The target is UPF0102 protein DC094_02345 from Pelagibaculum spongiae.

Target sequence: MEHFSSLRLWQKKERQAERFLIEQGLKLLGRNFHCKHGEIDLIMKDRQTLVFVEVRYRNNSRHGSPAASVSPSKQNKIRKSAQIYLQRYVHRNSMEPRCRFDVISLQPGKTNWLPGAF

Starting antibody Fv, with heavy (HC) and light (LC) chains each numbered sequentially: VH: QVHLVQSGSELKKPGASVKVSCKASGYDVNQLVIKWVRQAPGQGLEWMGWIDMEDSETAYAQGFTGRFVFSLDTSVDTAFLEISSLKTEDTGIYYCATAKVVLDPREQRATITKDVWGRGTLVTVSS VL: QSVLTQPPSASGTPGQSVNISCSGSSSNIGTSSVYWYQQLPGTAPKLLIYRNKDRPSGVPDRFSGSKSDTSASLAISGLRSEDEADYYCATWDVSIEEELFGGGTKLTVL

In silico complex, binder last:
Amino acid sequence: MEHFSSLRLWQKKERQAERFLIEQGLKLLGRNFHCKHGEIDLIMKDRQTLVFVEVRYRNNSRHGSPAASVSPSKQNKIRKSAQIYLQRYVHRNSMEPRCRFDVISLQPGKTNWLPGAF
Amino acid sequence: QVHLVQSGSELKKPGASVKVSCKASGYDVNQLVIKWVRQAPGQGLEWMGWIDMEDSETAYAQGFTGRFVFSLDTSVDTAFLEISSLKTEDTGIYYCATAKVVLDPREQRATITKDVWGRGTLVTVSS
Amino acid sequence: QSVLTQPPSASGTPGQSVNISCSGSSSNIGTSSVYWYQQLPGTAPKLLIYRNKDRPSGVPDRFSGSKSDTSASLAISGLRSEDEADYYCATWDVSIEEELFGGGTKLTVL
């Protein structure tokens, strides 16, 4: 039960972040990309830039900014996963895009978007 | 580094089949996309298509959708090109090629650090 | 039809510059990155330029690429005898979903 509830909540939060970014003019390329190095929550396109998005949910703690909470270890896993995605993208499309790593920090009723967070 | 080692020359008669191999070696080669390129004698380069070593997805140029088949043996990191019902106009050098792509954190951009080509496999089809 | 057009030959003397053109259409050069390959006699092609103007590591800066509208150009300055080779442009065509190569340009250094 708790596993199903947590999965549904996460999926709902990921969809919230996705809808927000689409409203900002980004196009969805993929969800939940997995490889041996880790995973990427959302992959979006902002004009000619590929945007790799980490979605985070916080209940508003006094332990600092929600956007500052992506650890260096997690950042490295996301970067390695992005390289795997890029290997396929470049070869399939003959395009070498600019890339950006964004954080979407979700709180009840609030979406905080940090473009180029890392 | 990544290397592509291709199988040796083939001499065939029309109507036969041939299977050219392209063995990838190096770091993370199972993540590569291998393209195939033909060069007929005295002619230019012709893109045939690609195969993705991670998921076996393929794409073929329109002129290569029939008798030409890309495949993989992931246990030995090898891509294959099989040509059936060989014709004399299939004579040429068949290259496999890829490029190593990295994300350059300073430029925030996909960067090709190395292109890699096999040396080519000459397939000769004659009566 | 989707064709990349290059001059069949070009020539220059050592120390001079040469340009090799590549003409396409809005569905290929106009939309997609342009690549340039060098093929020395008896060898496999080698990437000189990707993403219109960028050089892989180890390619000297006397090779430069540019693109405008539906045309691309490879410039080779300070010509050397070892630059004698065939040169191919390449790009993706979005309308037919294929990579295209130009017909090739044989460069002679006199």

All structures and binding outcomes here were computed, not measured.

The first design, HC R109Y, was a poorer predicted binder than the starting antibody. The original arginine, in CDR-H3, rested against target R98, putting like charges close together. Tyrosine removed that apparent repulsion, but the variant could not be placed with confidence, leaving no contacts to explain the result.

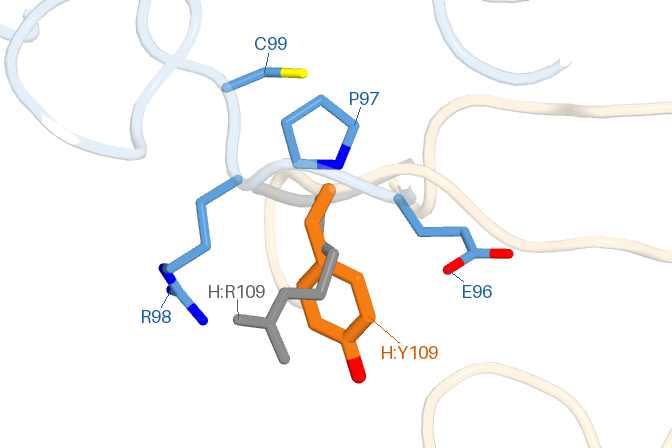
HC R109Y near target E96, P97, R98 and C99, with the old side chain in gray, the new one in orange and target residues in blue. Each close-up shows one of several predicted models, with close polar atoms joined by dashes; some don't hold up in repeat predictions, and the text doesn't count them.

HC Q31N/A99S/Q108K/D115S gave a better predicted binder and became the incumbent. At these positions the contacts stayed as they were. HC N31, in CDR-H1, still leaned on target I84. In CDR-H3, the backbone of HC S99 still hydrogen-bonded to target Q87 and H91, HC K108 kept the backbone pairing with target C99, and HC position 115 made no lasting contact before or after. This design alone could not show which change mattered.

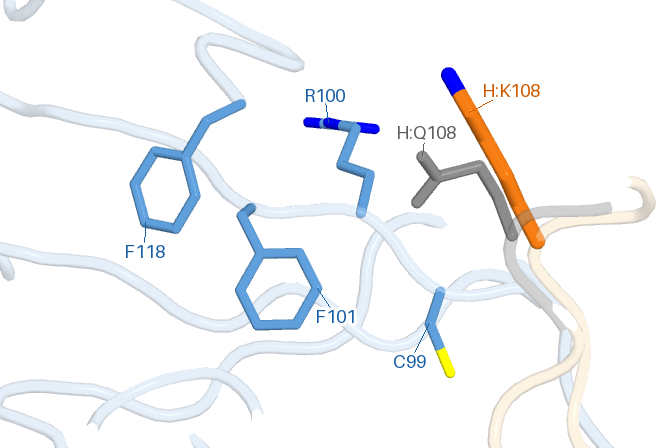
HC Q108K beside target C99, R100, F101 and F118.

On that background, HC R109Y made a poorer predicted binder. Tyrosine still lay against target R98, but lacked the hydrogen bond that arginine donated to the backbone of target E96. That bond may have been worth more than relief from a neighboring positive charge.

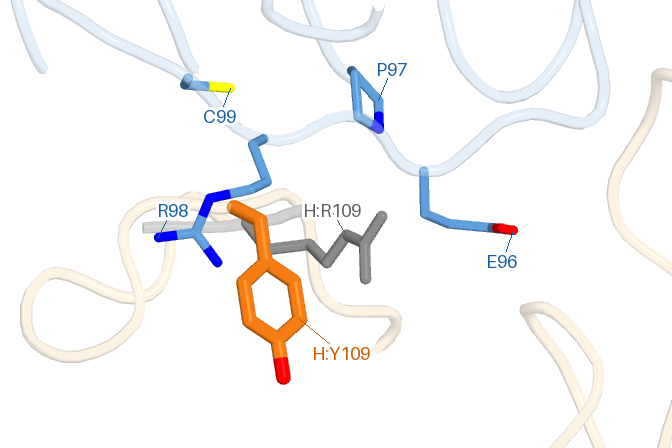
HC R109Y alongside the target stretch from E96 to C99.

The framework change LC Y50W produced a poorer predicted binder than the incumbent. Tyrosine and tryptophan both sat against target E96, so the larger ring found no new partner. The contacts did not reveal why it fared worse.

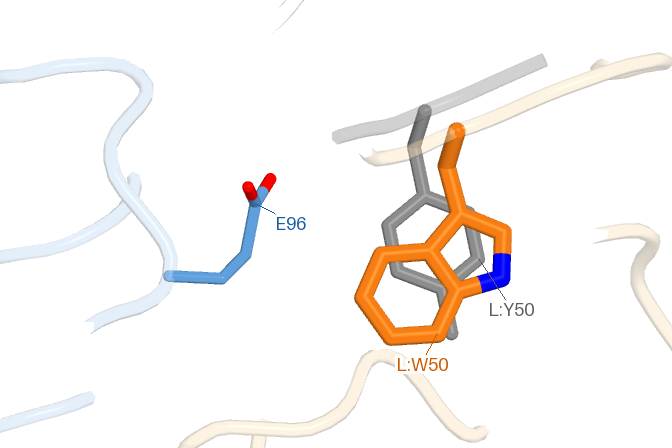
LC Y50W next to target E96.

With LC Y35D, in CDR-L1, the antibody became a far poorer predicted binder. Tyrosine had pressed against target S94 and hydrogen-bonded to target E96, while the variant had no reliable placement. Aspartate is much shorter, normally cannot donate that bond and shares glutamate's negative charge, all plausible reasons for a mismatch with this loop.

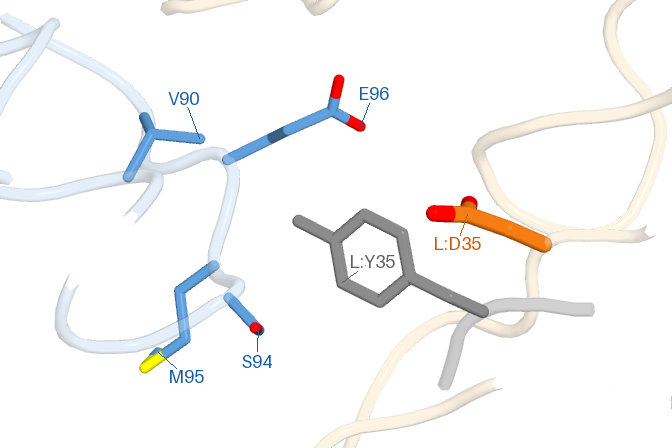
LC Y35D with target V90, S94, M95 and E96.

Next came HC K100I in CDR-H3, a better predicted binder that took over as the incumbent. Both lysine and isoleucine only grazed target Q87, and the differences appeared elsewhere. HC D28 settled against target H37 and I84, and HC E57 against target R92. Meanwhile, HC S99 lost its backbone bond to target Q87, and HC A110 and LC Y50 no longer rested on target E96. Replacing a flexible, charged side chain with a branched, nonpolar one may have helped indirectly, by adjusting how the loop sat.

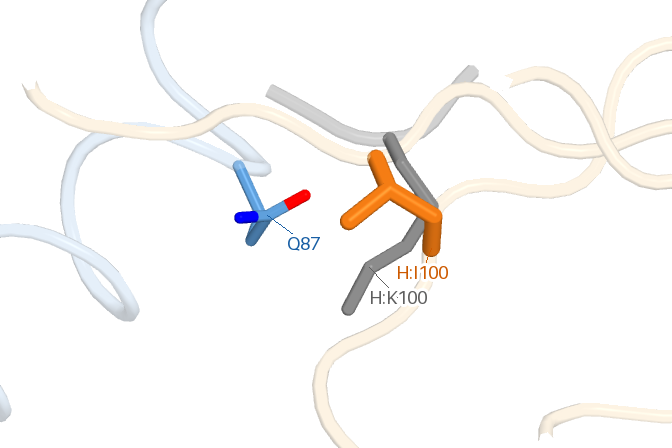
HC K100I near target Q87.

Applied to this incumbent, HC R109Y yielded a far poorer predicted binder. Contact with target R98 again survived, while the bond to the target E96 backbone disappeared. This time the losses reached other loops: HC D28 came away from target I84, and HC V33 and D52 stopped packing against target R88. The arginine may therefore have helped seat the wider interface.

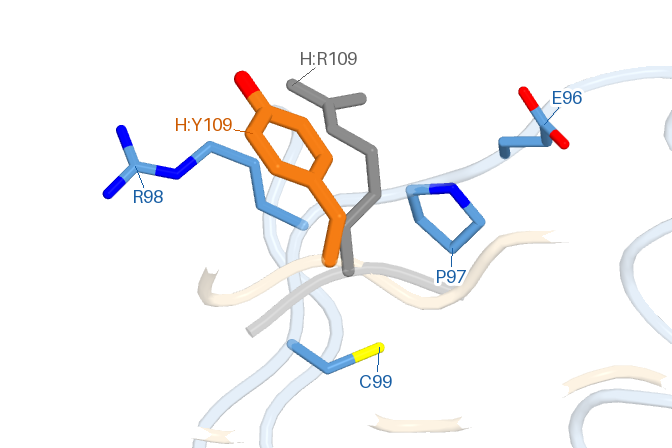
HC R109Y facing target E96, P97, R98 and C99.

The CDR-H3 pair HC V102T/R109Y was also a far poorer predicted binder. HC T102 lay against target Q83, which valine had only brushed, and HC Y109 touched target P97 as well as R98. HC S99 gained backbone bonds to target Q87 and H91. However, arginine's bond to target E96 was gone, and HC D28 lost its contacts with target H37 and I84. Since HC R109Y alone had caused a large drop on the same background, it was the likelier cause.

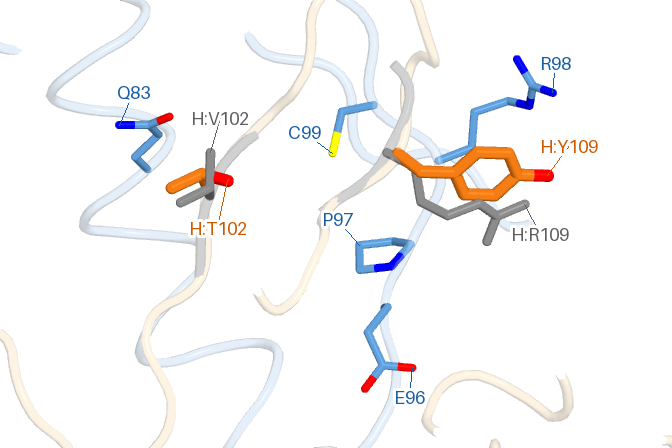
HC V102T/R109Y with target Q83 and E96 through C99.

HC K108Q, which restored the starting residue, gave a poorer predicted binder. Either residue paired with target C99 through its backbone, so that bond could not explain the preference. Elsewhere, HC S99 gained a backbone bond to target H91, and HC D28 stopped packing against target H37. Tested in isolation, lysine was favored here, and it stayed.

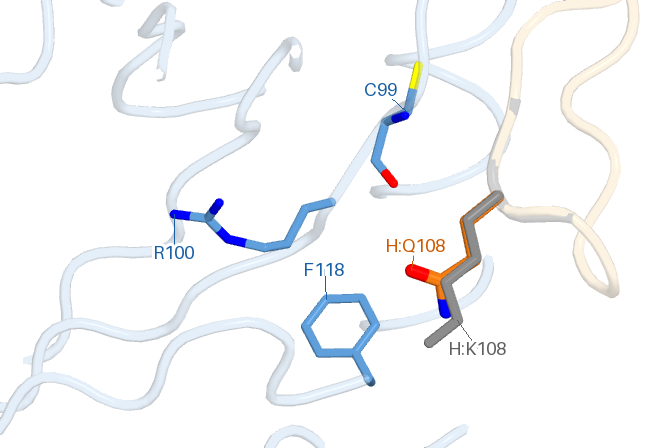
HC K108Q beside target C99, R100 and F118.

Combining HC D28G/S99W/R109T with LC S33M led to a far poorer predicted binder, with no dependable model of the complex. The changes removed HC D28, which formed a salt bridge to target K36 and a hydrogen bond to target H37, along with HC R109 and LC S33, both hydrogen-bond partners of target E96. They also put a bulky tryptophan where serine had just reached target Q87 and H91. Any of these could have contributed.

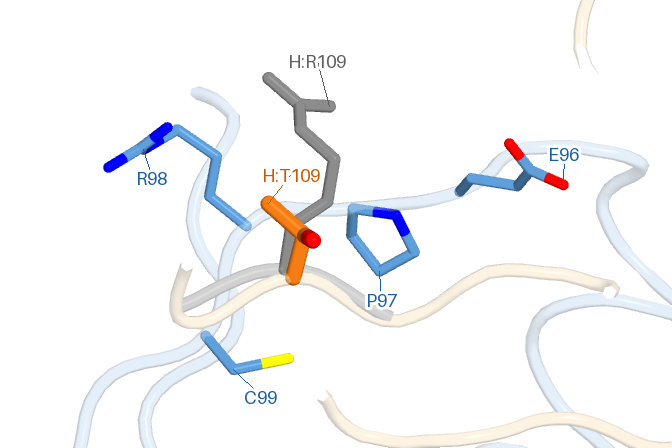
HC R109T near target E96, P97, R98 and C99.

HC S99G/V102T, both in CDR-H3, made a better predicted binder and became the incumbent. Where serine had only skimmed target Q87 and H91, the glycine backbone hydrogen-bonded to both. Threonine, like valine, hardly met target Q83. New packing also appeared between HC E54 and target R88, and between HC I112 and target H91. Dropping the serine side chain may have let the backbone approach the target helix more closely, though neither change was tested alone.

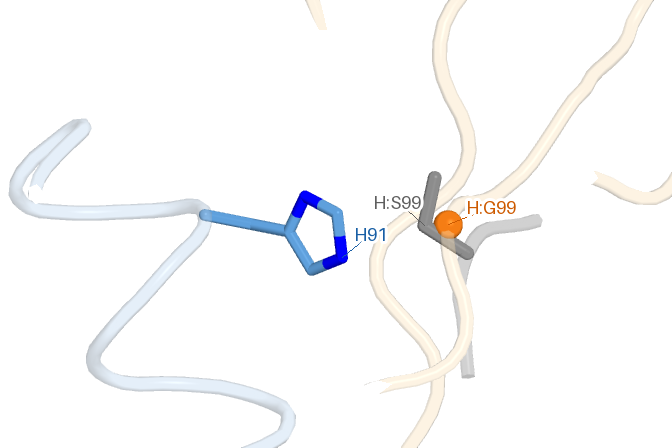
HC S99G next to target H91.

The design carrying HC N31R/E57S/T102D/L103E was a far poorer predicted binder, and its position on the target was uncertain. In the incumbent, HC L103 nestled among target Q83, L86, C99 and F101, a largely nonpolar patch where burying glutamate would probably be costly, especially beside a new aspartate. But HC N31 and E57 had touched target I84 and R92, respectively, so the loss could not be pinned on one change.

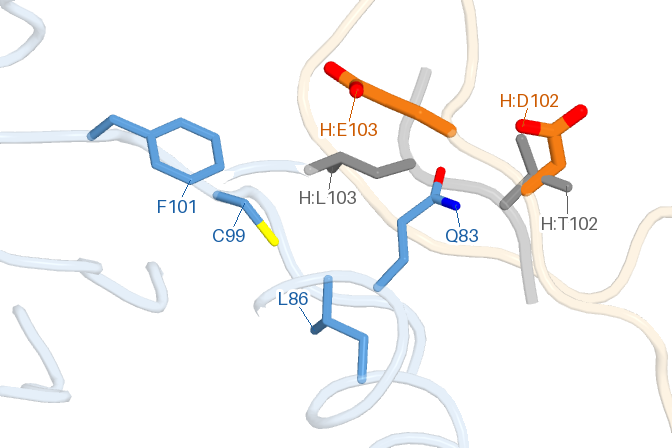
HC T102D/L103E laid onto the earlier design's pose, with target Q83, L86, C99 and F101.

HC L32T/E57T/I100T together with LC W92V resulted in a poorer predicted binder. HC T32 lost the contact that leucine had made with target Q87. The others kept their partners: HC T57 met target R92, HC T100 brushed target Q87, and LC V92 lay against target S94. New hydrogen bonds joined HC K35 to target H91 and HC T111 to target E96, but those from HC D28 to target H37 and from the HC I112 backbone to target E96 vanished. The new bonds apparently did not make up for the combined losses.

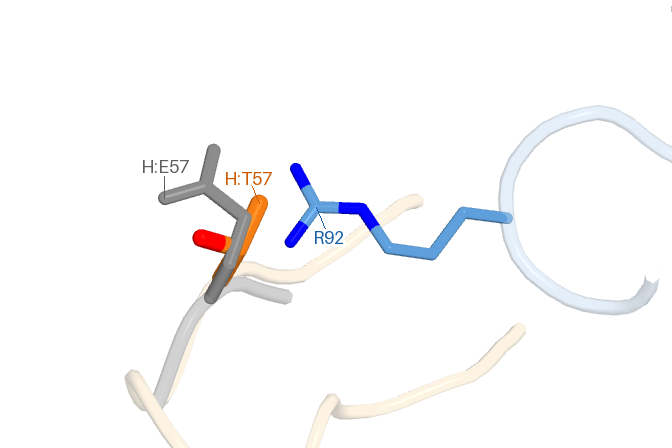
HC E57T beside target R92.

With HC D52Q/R109F/I112L and LC S33K, the result was a far poorer predicted binder that had no trustworthy placement. HC D52, in CDR-H2, had formed salt bridges with target R88 and R92, which neutral glutamine cannot do. The other three original residues all hydrogen-bonded with target E96, and HC I112 also rested on target V90 and H91. Disturbing both regions at once may have been too much.

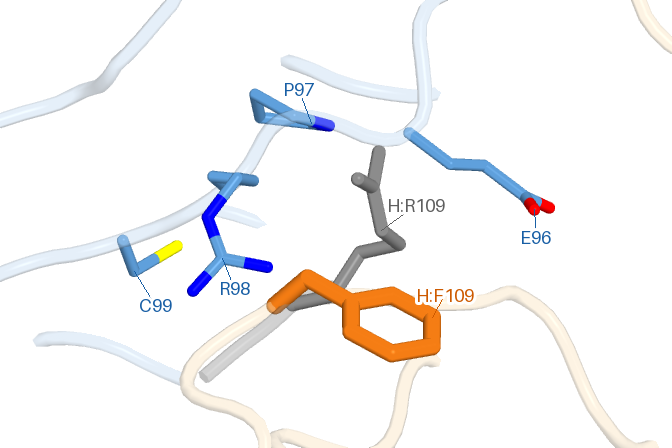
HC R109F with target E96, P97, R98 and C99.

HC N30K, in CDR-H1, was a comparable predicted binder, and the incumbent stayed. Neither asparagine nor lysine made lasting contact with the target, which may be why the added charge mattered little.

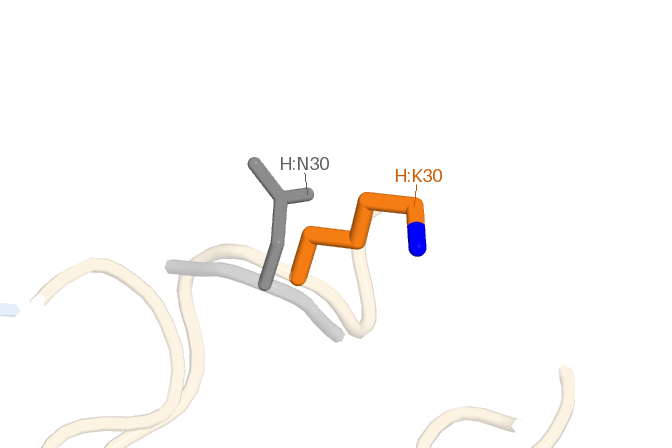
HC N30K, with no target residue close enough to draw.

The best design overall carried HC Q31N/A99G/K100I/V102T/Q108K/D115S and an unchanged LC. It was a far better predicted binder than the starting antibody, with a confidently modelled interface.

Final sequence: VH: QVHLVQSGSELKKPGASVKVSCKASGYDVNNLVIKWVRQAPGQGLEWMGWIDMEDSETAYAQGFTGRFVFSLDTSVDTAFLEISSLKTEDTGIYYCATGIVTLDPREKRATITKSVWGRGTLVTVSS VL: QSVLTQPPSASGTPGQSVNISCSGSSSNIGTSSVYWYQQLPGTAPKLLIYRNKDRPSGVPDRFSGSKSDTSASLAISGLRSEDEADYYCATWDVSIEEELFGGGTKLTVL

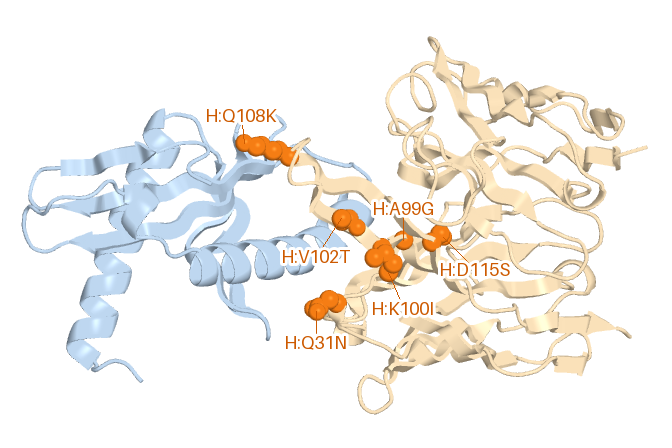
The whole final complex, with the target in pale blue, the binder in pale orange and side chains that differ from the start as orange spheres.

Against this target, the predictions favored acidic side chains facing its basic ones: HC D28 at target K36, and HC D52, E54 and D55 around target R88 and R92. Nonpolar CDR-H3 residues carried much of the packing, with HC V101, L103, A110 and I112 covering target L86, V90, P97 and F101. Target E96 called for hydrogen-bond donors, supplied by HC R109, LC S33 and LC Y35. Isoleucine was preferred to lysine at HC 100, and lysine to glutamine at HC 108, while glycine at HC 99 was favored together with threonine at HC 102.

The predictions argued against aspartate at LC 35, tryptophan at LC 50 and, from combined changes only, bulk at HC 99 or negative charge at HC 103. Most consistently, they favored keeping HC R109: despite its closeness to target R98, every design that replaced it was a poorer predicted binder.